# Fitting a minibinder to the pocket of a peptidylprolyl isomerase

A pocket lined with aromatic rings and bordered by polar and charged groups poses a mixed chemical problem. A binder has to fit the rings while compensating for the water it strips from the rim. The target here, a peptidylprolyl isomerase from Hypocreales (possibly one domain of it), presents such a site to an 81-residue helical minibinder.

Target sequence: MGVTKTTHTAGNGAQPSNGDTVTIEYTGYLKDPSKPNNKGDKFDSSVGRGDFVVKIGVGQVIKGWDEGVTKMKVGEKATLDISSDYGYGAKGFPGHIPPNSDLIFDVELKNVKK

Starting binder: DLEEIEREFVRKAAEGLLKLFEDNPNPTEKELYSHFLMQPPTLNQVKKMIKVVEKEPKSKVRKKALEFLYKLKEYLEEDEQ

Modelled complex:
Amino acid sequence: MGVTKTTHTAGNGAQPSNGDTVTIEYTGYLKDPSKPNNKGDKFDSSVGRGDFVVKIGVGQVIKGWDEGVTKMKVGEKATLDISSDYGYGAKGFPGHIPPNSDLIFDVELKNVKK
Amino acid sequence: DLEEIEREFVRKAAEGLLKLFEDNPNPTEKELYSHFLMQPPTLNQVKKMIKVVEKEPKSKVRKKALEFLYKLKEYLEEDEQ
Repeated sequence: MGVTKTTHTAGNGAQPSNGDTVTIEYTGYLKDPSKPNNKGDKFDSSVGRGDFVVKIGVGQVIKGWDEGVTKMKVGEKATLDISSDYGYGAKGFPGHIPPNSDLIFDVELKNVKK
Repeated sequence: DLEEIEREFVRKAAEGLLKLFEDNPNPTEKELYSHFLMQPPTLNQVKKMIKVVEKEPKSKVRKKALEFLYKLKEYLEEDEQ
């Protein structure tokens, strides 16, 4: 249970500390083990909307992001495999995430700012 | 310092909701929930957001934001029973 990061492109820039502002491009899927790469339905993406800018490691995003993104370096592209208790839990999120959903996020950490 | 970060989050989330209604007076319910999807507030944070929005001058935007926040509050309270 938790988050597992699989790195596809190594980063060589800064690694975020808790409270840093990160700039991320992401695409999120409901996890579906019957599908290639466990990627079920896409529920959200920053692609086409502009990068997501947020403080990391301080509970402003789901727990899987706080723990997964703080292990990345700028320039890294990775997949985060997030169990439901590190995501939206038993409640899910109305209209978007069913109850008890495990999640797959493809993420690119583009920048870190103190 | 964590308390200041949370206050800033709550204030920015409340301000973002007000701006959402300023820019789109009749958003769908899915669009409203999508606004919070990646930064979901806790029940306590929603309660604090209500207090922030209540300090705004009365307007249609303020009214719509409060109506949604109370709906979200009730949804979050349902799981605590």

At the start, binder M38 sits among target Y26, F52, W65 and F105, and neighbouring L37 lies against target F43, D44, Y88, F93, H96 and I97. Binder helices 2 and 4 meet the target loop spanning K91 to I97, while helix 1 touches target V58 and Q60.

Each mutant adds a substitution to the best design so far, the incumbent. All structures, and all verdicts on whether binding rises, falls or holds, are computed rather than measured.

## Mutant 1: K30N

K30N is expected to leave binding about the same. In helix 2, binder K30 rests against target H96 and hydrogen-bonds to it through the backbone. Asparagine gives up the packing but keeps the bond, which suggests that the lysine side chain adds little. The starting design remains the incumbent.

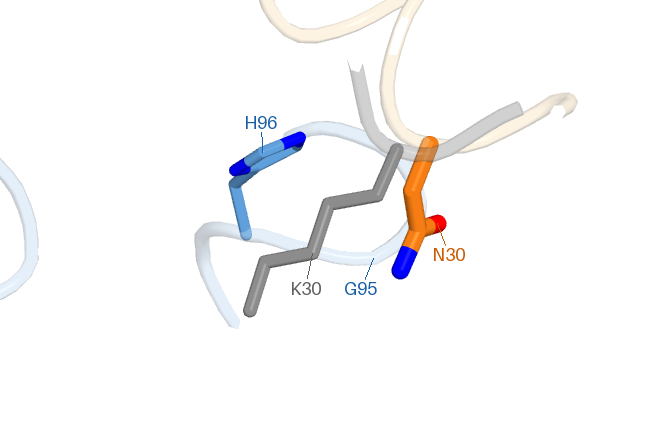
K30N beside target G95 and H96, with the old side chain gray, the new one orange and target residues blue. Dashes in these pictures mark polar contacts in a single prediction; the discussion ignores those that don't recur across predictions.

## Mutant 2: D79M

By the model, D79M is about as likely to bind as the incumbent. Either side chain at this binder loop position touches target K91, although binder Y75 stops packing against that lysine in the mutant. A negative charge here appears unnecessary. The substitution is not kept.

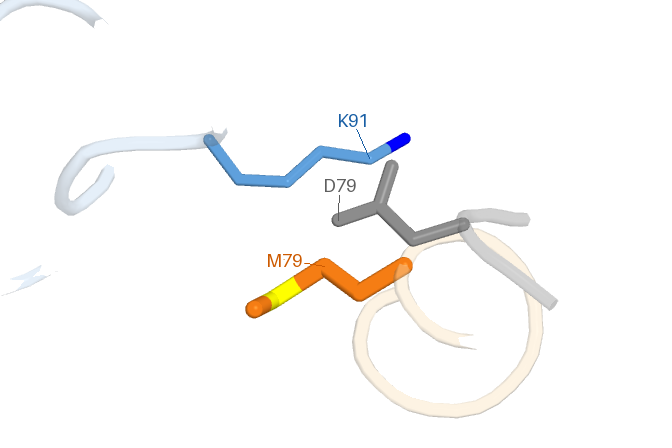
D79M next to target K91.

## Mutant 3: F9Y

F9Y is predicted to stabilize the complex. Tyrosine adds a hydroxyl to this helix 1 ring, which still lies against target Q60. Nearby, binder L2 gains contact with target V58, and binder I5 with Q60. The benefit may come from a better seating of the helix, since no new hydrogen bond appears. This mutant becomes the incumbent.

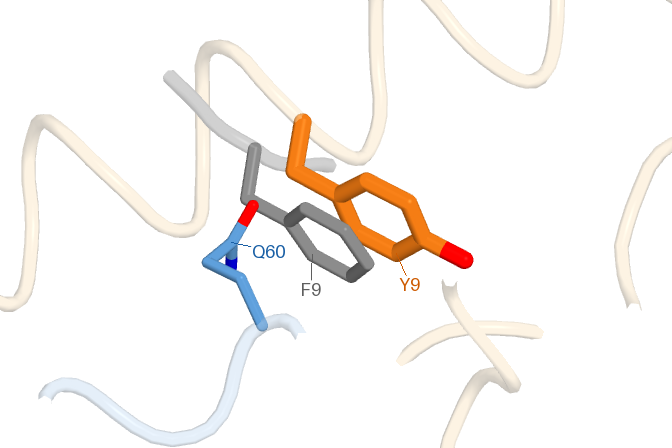
F9Y alongside target Q60.

## Mutant 4: L37F

L37F is expected to hurt binding badly. In the incumbent, this helix 2 leucine contacts target F43, D44, Y88, F93 and H96, and its backbone bonds to Y88. Phenylalanine retains all this and reaches target I97.

However, binder K30 and S34 lose their backbone bonds to target H96, with S34 forming a different hydrogen bond to it, and binder M38 leaves target F105. The larger ring probably displaces its neighbours. Leucine stays.

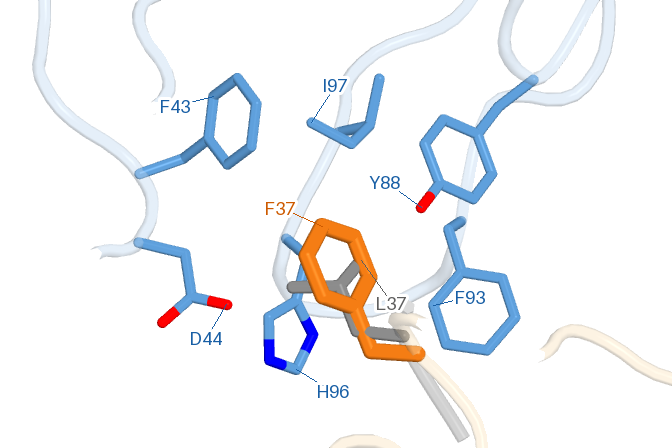
L37F among target F43, D44, Y88, F93, H96 and I97.

## Mutant 5: K30N

Tried with F9Y in place, K30N makes no appreciable difference to predicted binding. Asparagine again keeps the backbone bond to target H96 without packing against it. Binder S34 also loses its backbone bond to that histidine, apparently at little cost. The incumbent is unchanged.

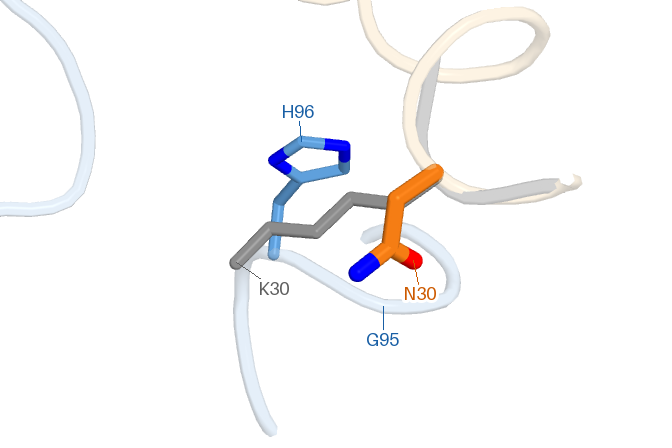
K30N near target G95 and H96.

## Mutant 6: M38K

The model finds M38K far less likely to bind. From its binder loop, methionine reaches target Y26, F52, W65 and F105. Lysine keeps only Y26 and F52, and brings its positive charge close to target R49. Binder Q39 also trades contact with target V54 for a hydrogen bond to the target Q60 backbone. Charge burial and repulsion are the likely penalties, and methionine is retained.

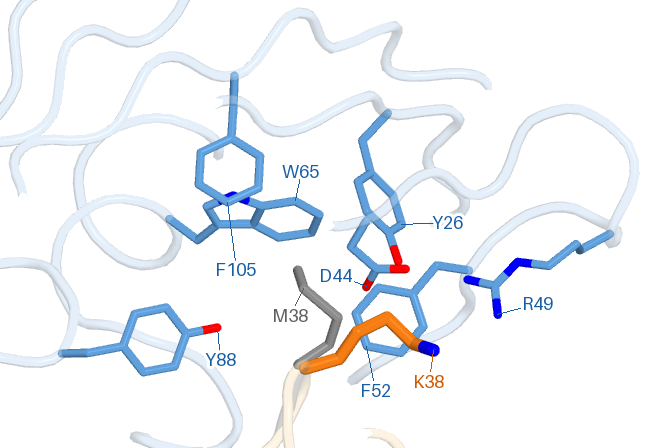
M38K with target Y26, R49, F52, W65 and F105 among the surrounding residues.

## Mutant 7: F36Q

F36Q is predicted to destabilize the complex severely. Binder F36, in helix 2, lies against target F93. With glutamine, the model cannot place the binder reliably, so there are no new contacts to interpret. Losing the contact between aromatic rings is a plausible cause. The mutant is dropped.

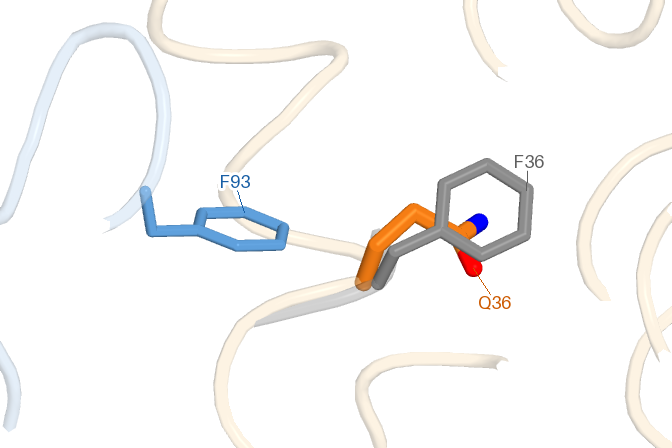
F36Q beside target F93.

## Mutant 8: L37I

L37I is expected to hurt, though less than L37F. Isoleucine preserves the backbone bond to target Y88 and most of the packing, but exchanges target D44 for I97. Binder P40 gains target F93, while binder S34 loses its backbone bond to target H96. These side chains are equal in size, so the position of the branch seems to matter. The incumbent stands.

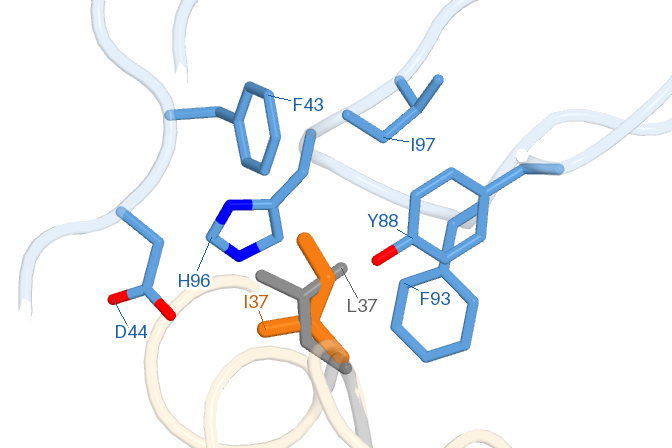
L37I surrounded by target F43, D44, Y88, F93, H96 and I97.

## Mutant 9: P40W

With P40W, the design is much less likely to bind, by the model. The proline sits in the binder loop after helix 2, against target Y88. The tryptophan mutant yields no trustworthy bound arrangement. Added bulk or the loss of proline's backbone constraint could be responsible, and this mutant cannot separate them. Proline stays.

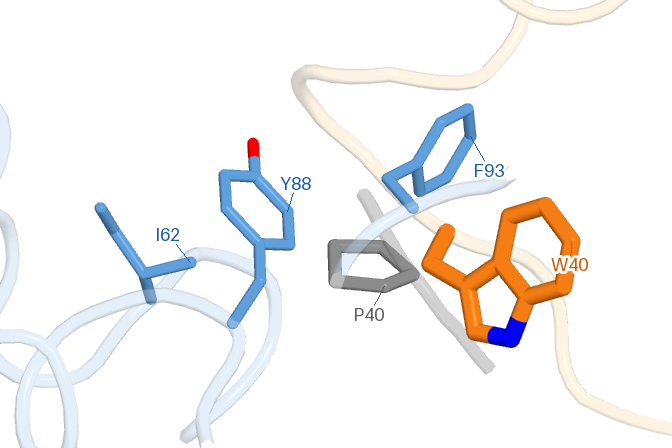
P40W near target I62, Y88 and F93.

## Mutant 10: Y33K

A large destabilization is predicted for Y33K. This helix 2 position touches target F93 and P94 before and after. Elsewhere, binder I5 gains target V58 and binder S34 loses its backbone bond to target H96. A flexible, charged chain is probably a poor replacement for a flat ring against phenylalanine and proline. The substitution is discarded.

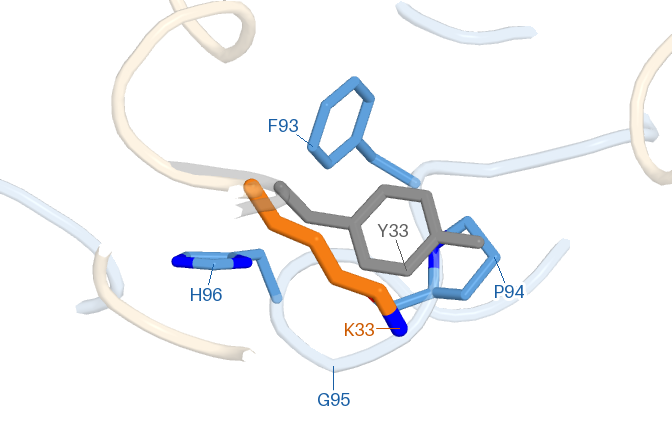
Y33K against target F93, P94, G95 and H96.

## Mutant 11: Y75F

Y75F is expected to help. Removing the hydroxyl from this helix 4 residue ends its side-chain hydrogen bonds to the backbone of target K91 and G92. The ring still rests on target K91 and P94, its own backbone still bonds to K91, and binder L76 gains a backbone bond to that lysine.

The hydroxyl's bonds may not have repaid the cost of shedding water, or its removal may let the helix settle better. The incumbent is now F9Y/Y75F.

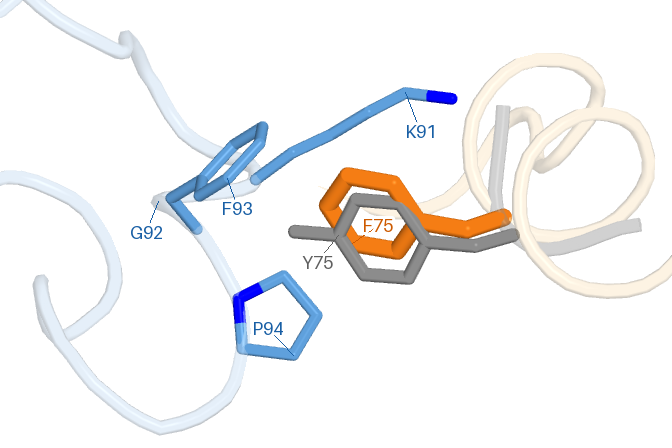
Y75F beside target K91, G92, F93 and P94.

## Mutant 12: K30F

K30F is predicted to leave the complex about as stable as before. Phenylalanine keeps lysine's packing and backbone bond with target H96 and also covers target G95. The added contact brings no clear benefit, consistent with a position where side-chain identity matters little. Lysine is kept.

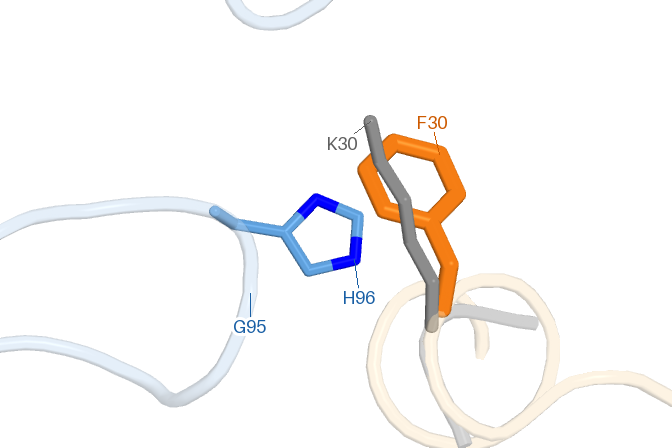
K30F next to target G95 and H96.

## Mutant 13: P40A

P40A is expected to hurt greatly. Proline's contact with target Y88 disappears, and alanine only grazes target F93. Since a small residue fares poorly as well as a large one, bulk alone cannot be the explanation. Proline's shape or its restraint of the binder loop probably matters. The incumbent holds.

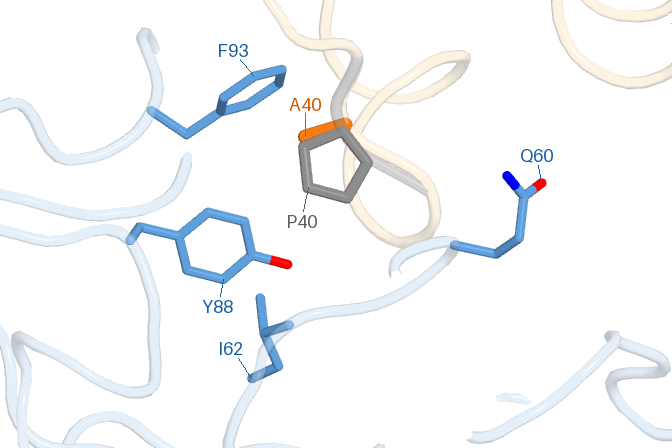
P40A with target Q60, I62, Y88 and F93.

## Mutant 14: Y33K

Added to F9Y/Y75F, Y33K again makes binding far less likely in the model. Lysine still touches target F93 and P94, and binder L37 gains target F43. However, binder P40 leaves target Y88 and binder F75 loses its backbone bond to target K91. These side effects differ from the earlier ones, pointing to the replacement of the ring as the common cause. Tyrosine remains.

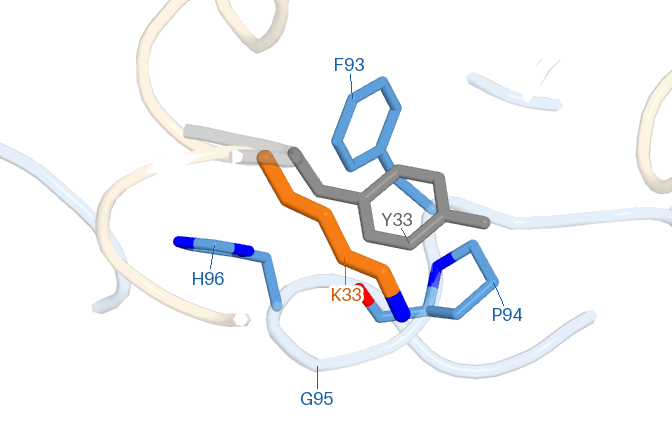
Y33K alongside target F93, P94, G95 and H96.

## Mutant 15: Y33I

Y33I is predicted to destabilize the complex strongly. Isoleucine keeps contact with target F93 and P94 and adds H96. Binder K30 and S34 lose their backbone bonds to that histidine, although S34 bonds to it another way. Being hydrophobic is apparently not enough here, and tyrosine's flat face may be what suits the target loop. The mutant is set aside.

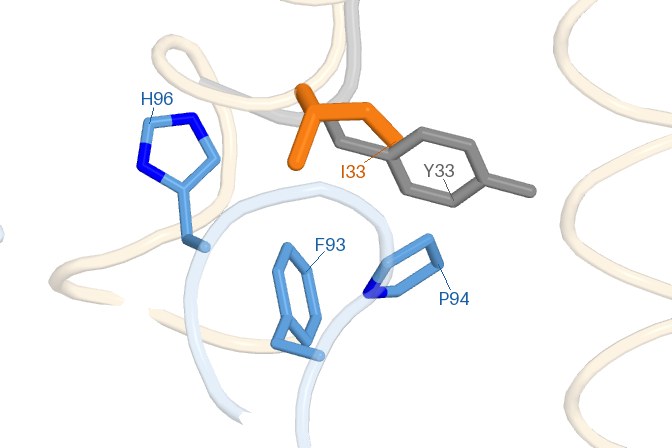
Y33I near target F93, P94 and H96.

## Mutant 16: I5E

By the model, I5E is much less likely to bind. In helix 1 of the incumbent, I5 lies against target K55 and Q60. Glutamate keeps K55 and forms a salt bridge with it but loses Q60, while binder L37 gains target F43. The ion pair probably fails to repay the lost nonpolar packing and the cost of desolvating a carboxylate. Isoleucine stays.

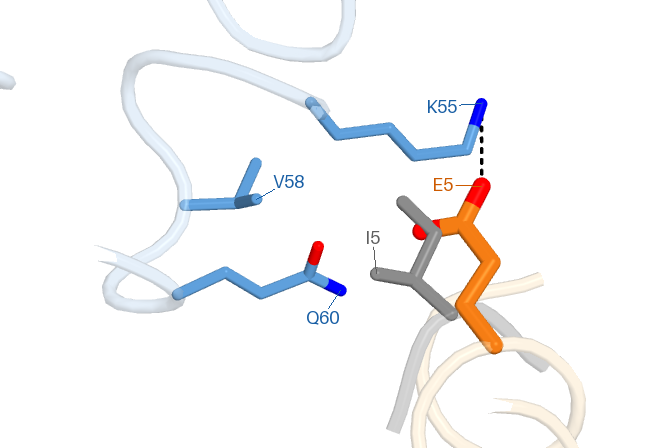
I5E beside target K55, V58 and Q60.

## Mutant 17: F75D

F75D is expected to hurt binding. Phenylalanine packs against target K91 and P94 and bonds to K91 through its backbone, whereas aspartate makes no lasting contact despite the nearby positive charge. Binder L76 loses its bond to K91 too, and binder F36 leaves target F93. The ring seems to hold helix 4 against the target loop, and it is retained.

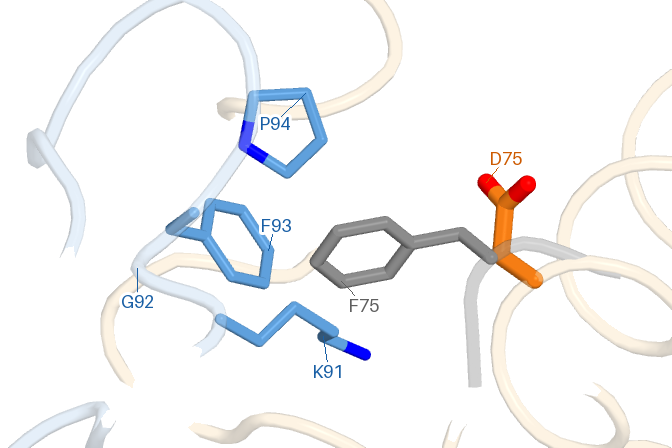
F75D with target K91, G92, F93 and P94.

## Mutant 18: L37N

For L37N, the prediction is a much less stable complex. Asparagine touches and hydrogen-bonds to target D44 and keeps the backbone bond to target Y88, but no longer packs against Y88, F93 or H96. Binder K30 and S34 lose their backbone bonds to target H96, while binder P40, P41 and L72 gain target F93. A polar bond apparently cannot replace leucine's fit among the rings. The incumbent is unchanged.

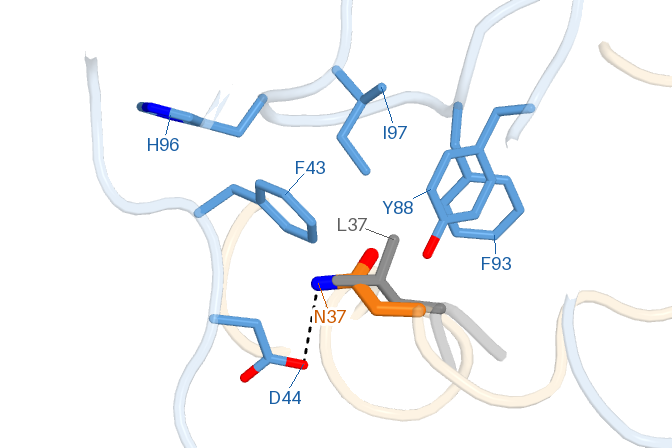
L37N among target F43, D44, Y88, F93, H96 and I97.

## Mutant 19: P40S

P40S is predicted to destabilize the complex sharply. Serine touches target F93 instead of Y88, much as alanine does. All the replacements tried here remove the ring that restricts the backbone, supporting the inference that proline shapes this binder loop for the pocket. Serine is not adopted.

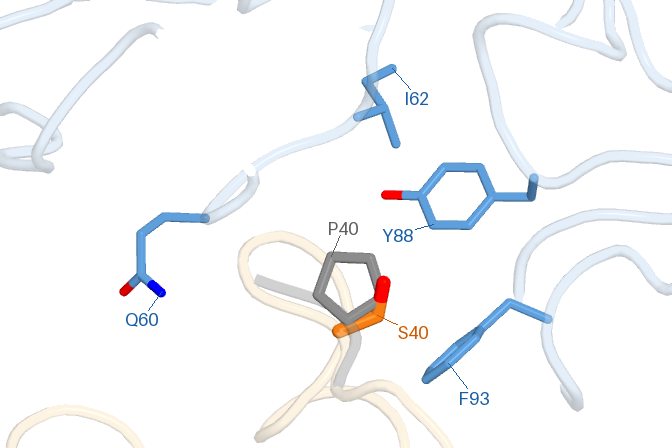
P40S near target Q60, I62, Y88 and F93.

## The final design: F9Y/Y75F

The best design overall carries F9Y/Y75F. By the model, it is far more likely to bind than the starting design, and its interface is predicted with confidence.

Final binder: DLEEIEREYVRKAAEGLLKLFEDNPNPTEKELYSHFLMQPPTLNQVKKMIKVVEKEPKSKVRKKALEFLYKLKEFLEEDEQ

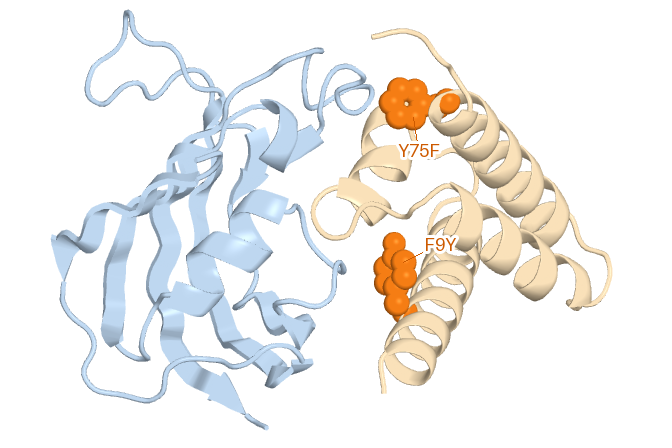
The whole final complex, with the target pale blue, the binder pale orange and the F9Y/Y75F side chains as orange spheres.

## What this target wants from a binder

The predictions favor closely fitted nonpolar side chains at the centre of the site. Binder M38 fills the aromatic pocket of target Y26, F52, W65 and F105, with binder Q39 beside it on target F52 and V54. Binder position 37 prefers leucine to larger, differently branched or polar alternatives, and position 40 prefers proline, resting against target Y88.

Along the target loop from K91 to H96, they favor aromatic rings at binder positions 33, 36 and 75, with phenylalanine ahead of tyrosine at 75. In helix 1, they favor nonpolar I5 and tyrosine at position 9, though Y9 is not among the final contacts and may act indirectly. Binder positions 30 and 79 tolerate the substitutions tried.

The changes to avoid, by these predictions, are charged or strongly polar replacements for the nonpolar and aromatic contacts, especially a positive charge near target R49. A new salt bridge or hydrogen bond does not rescue a mutant here when it comes at the expense of that packing.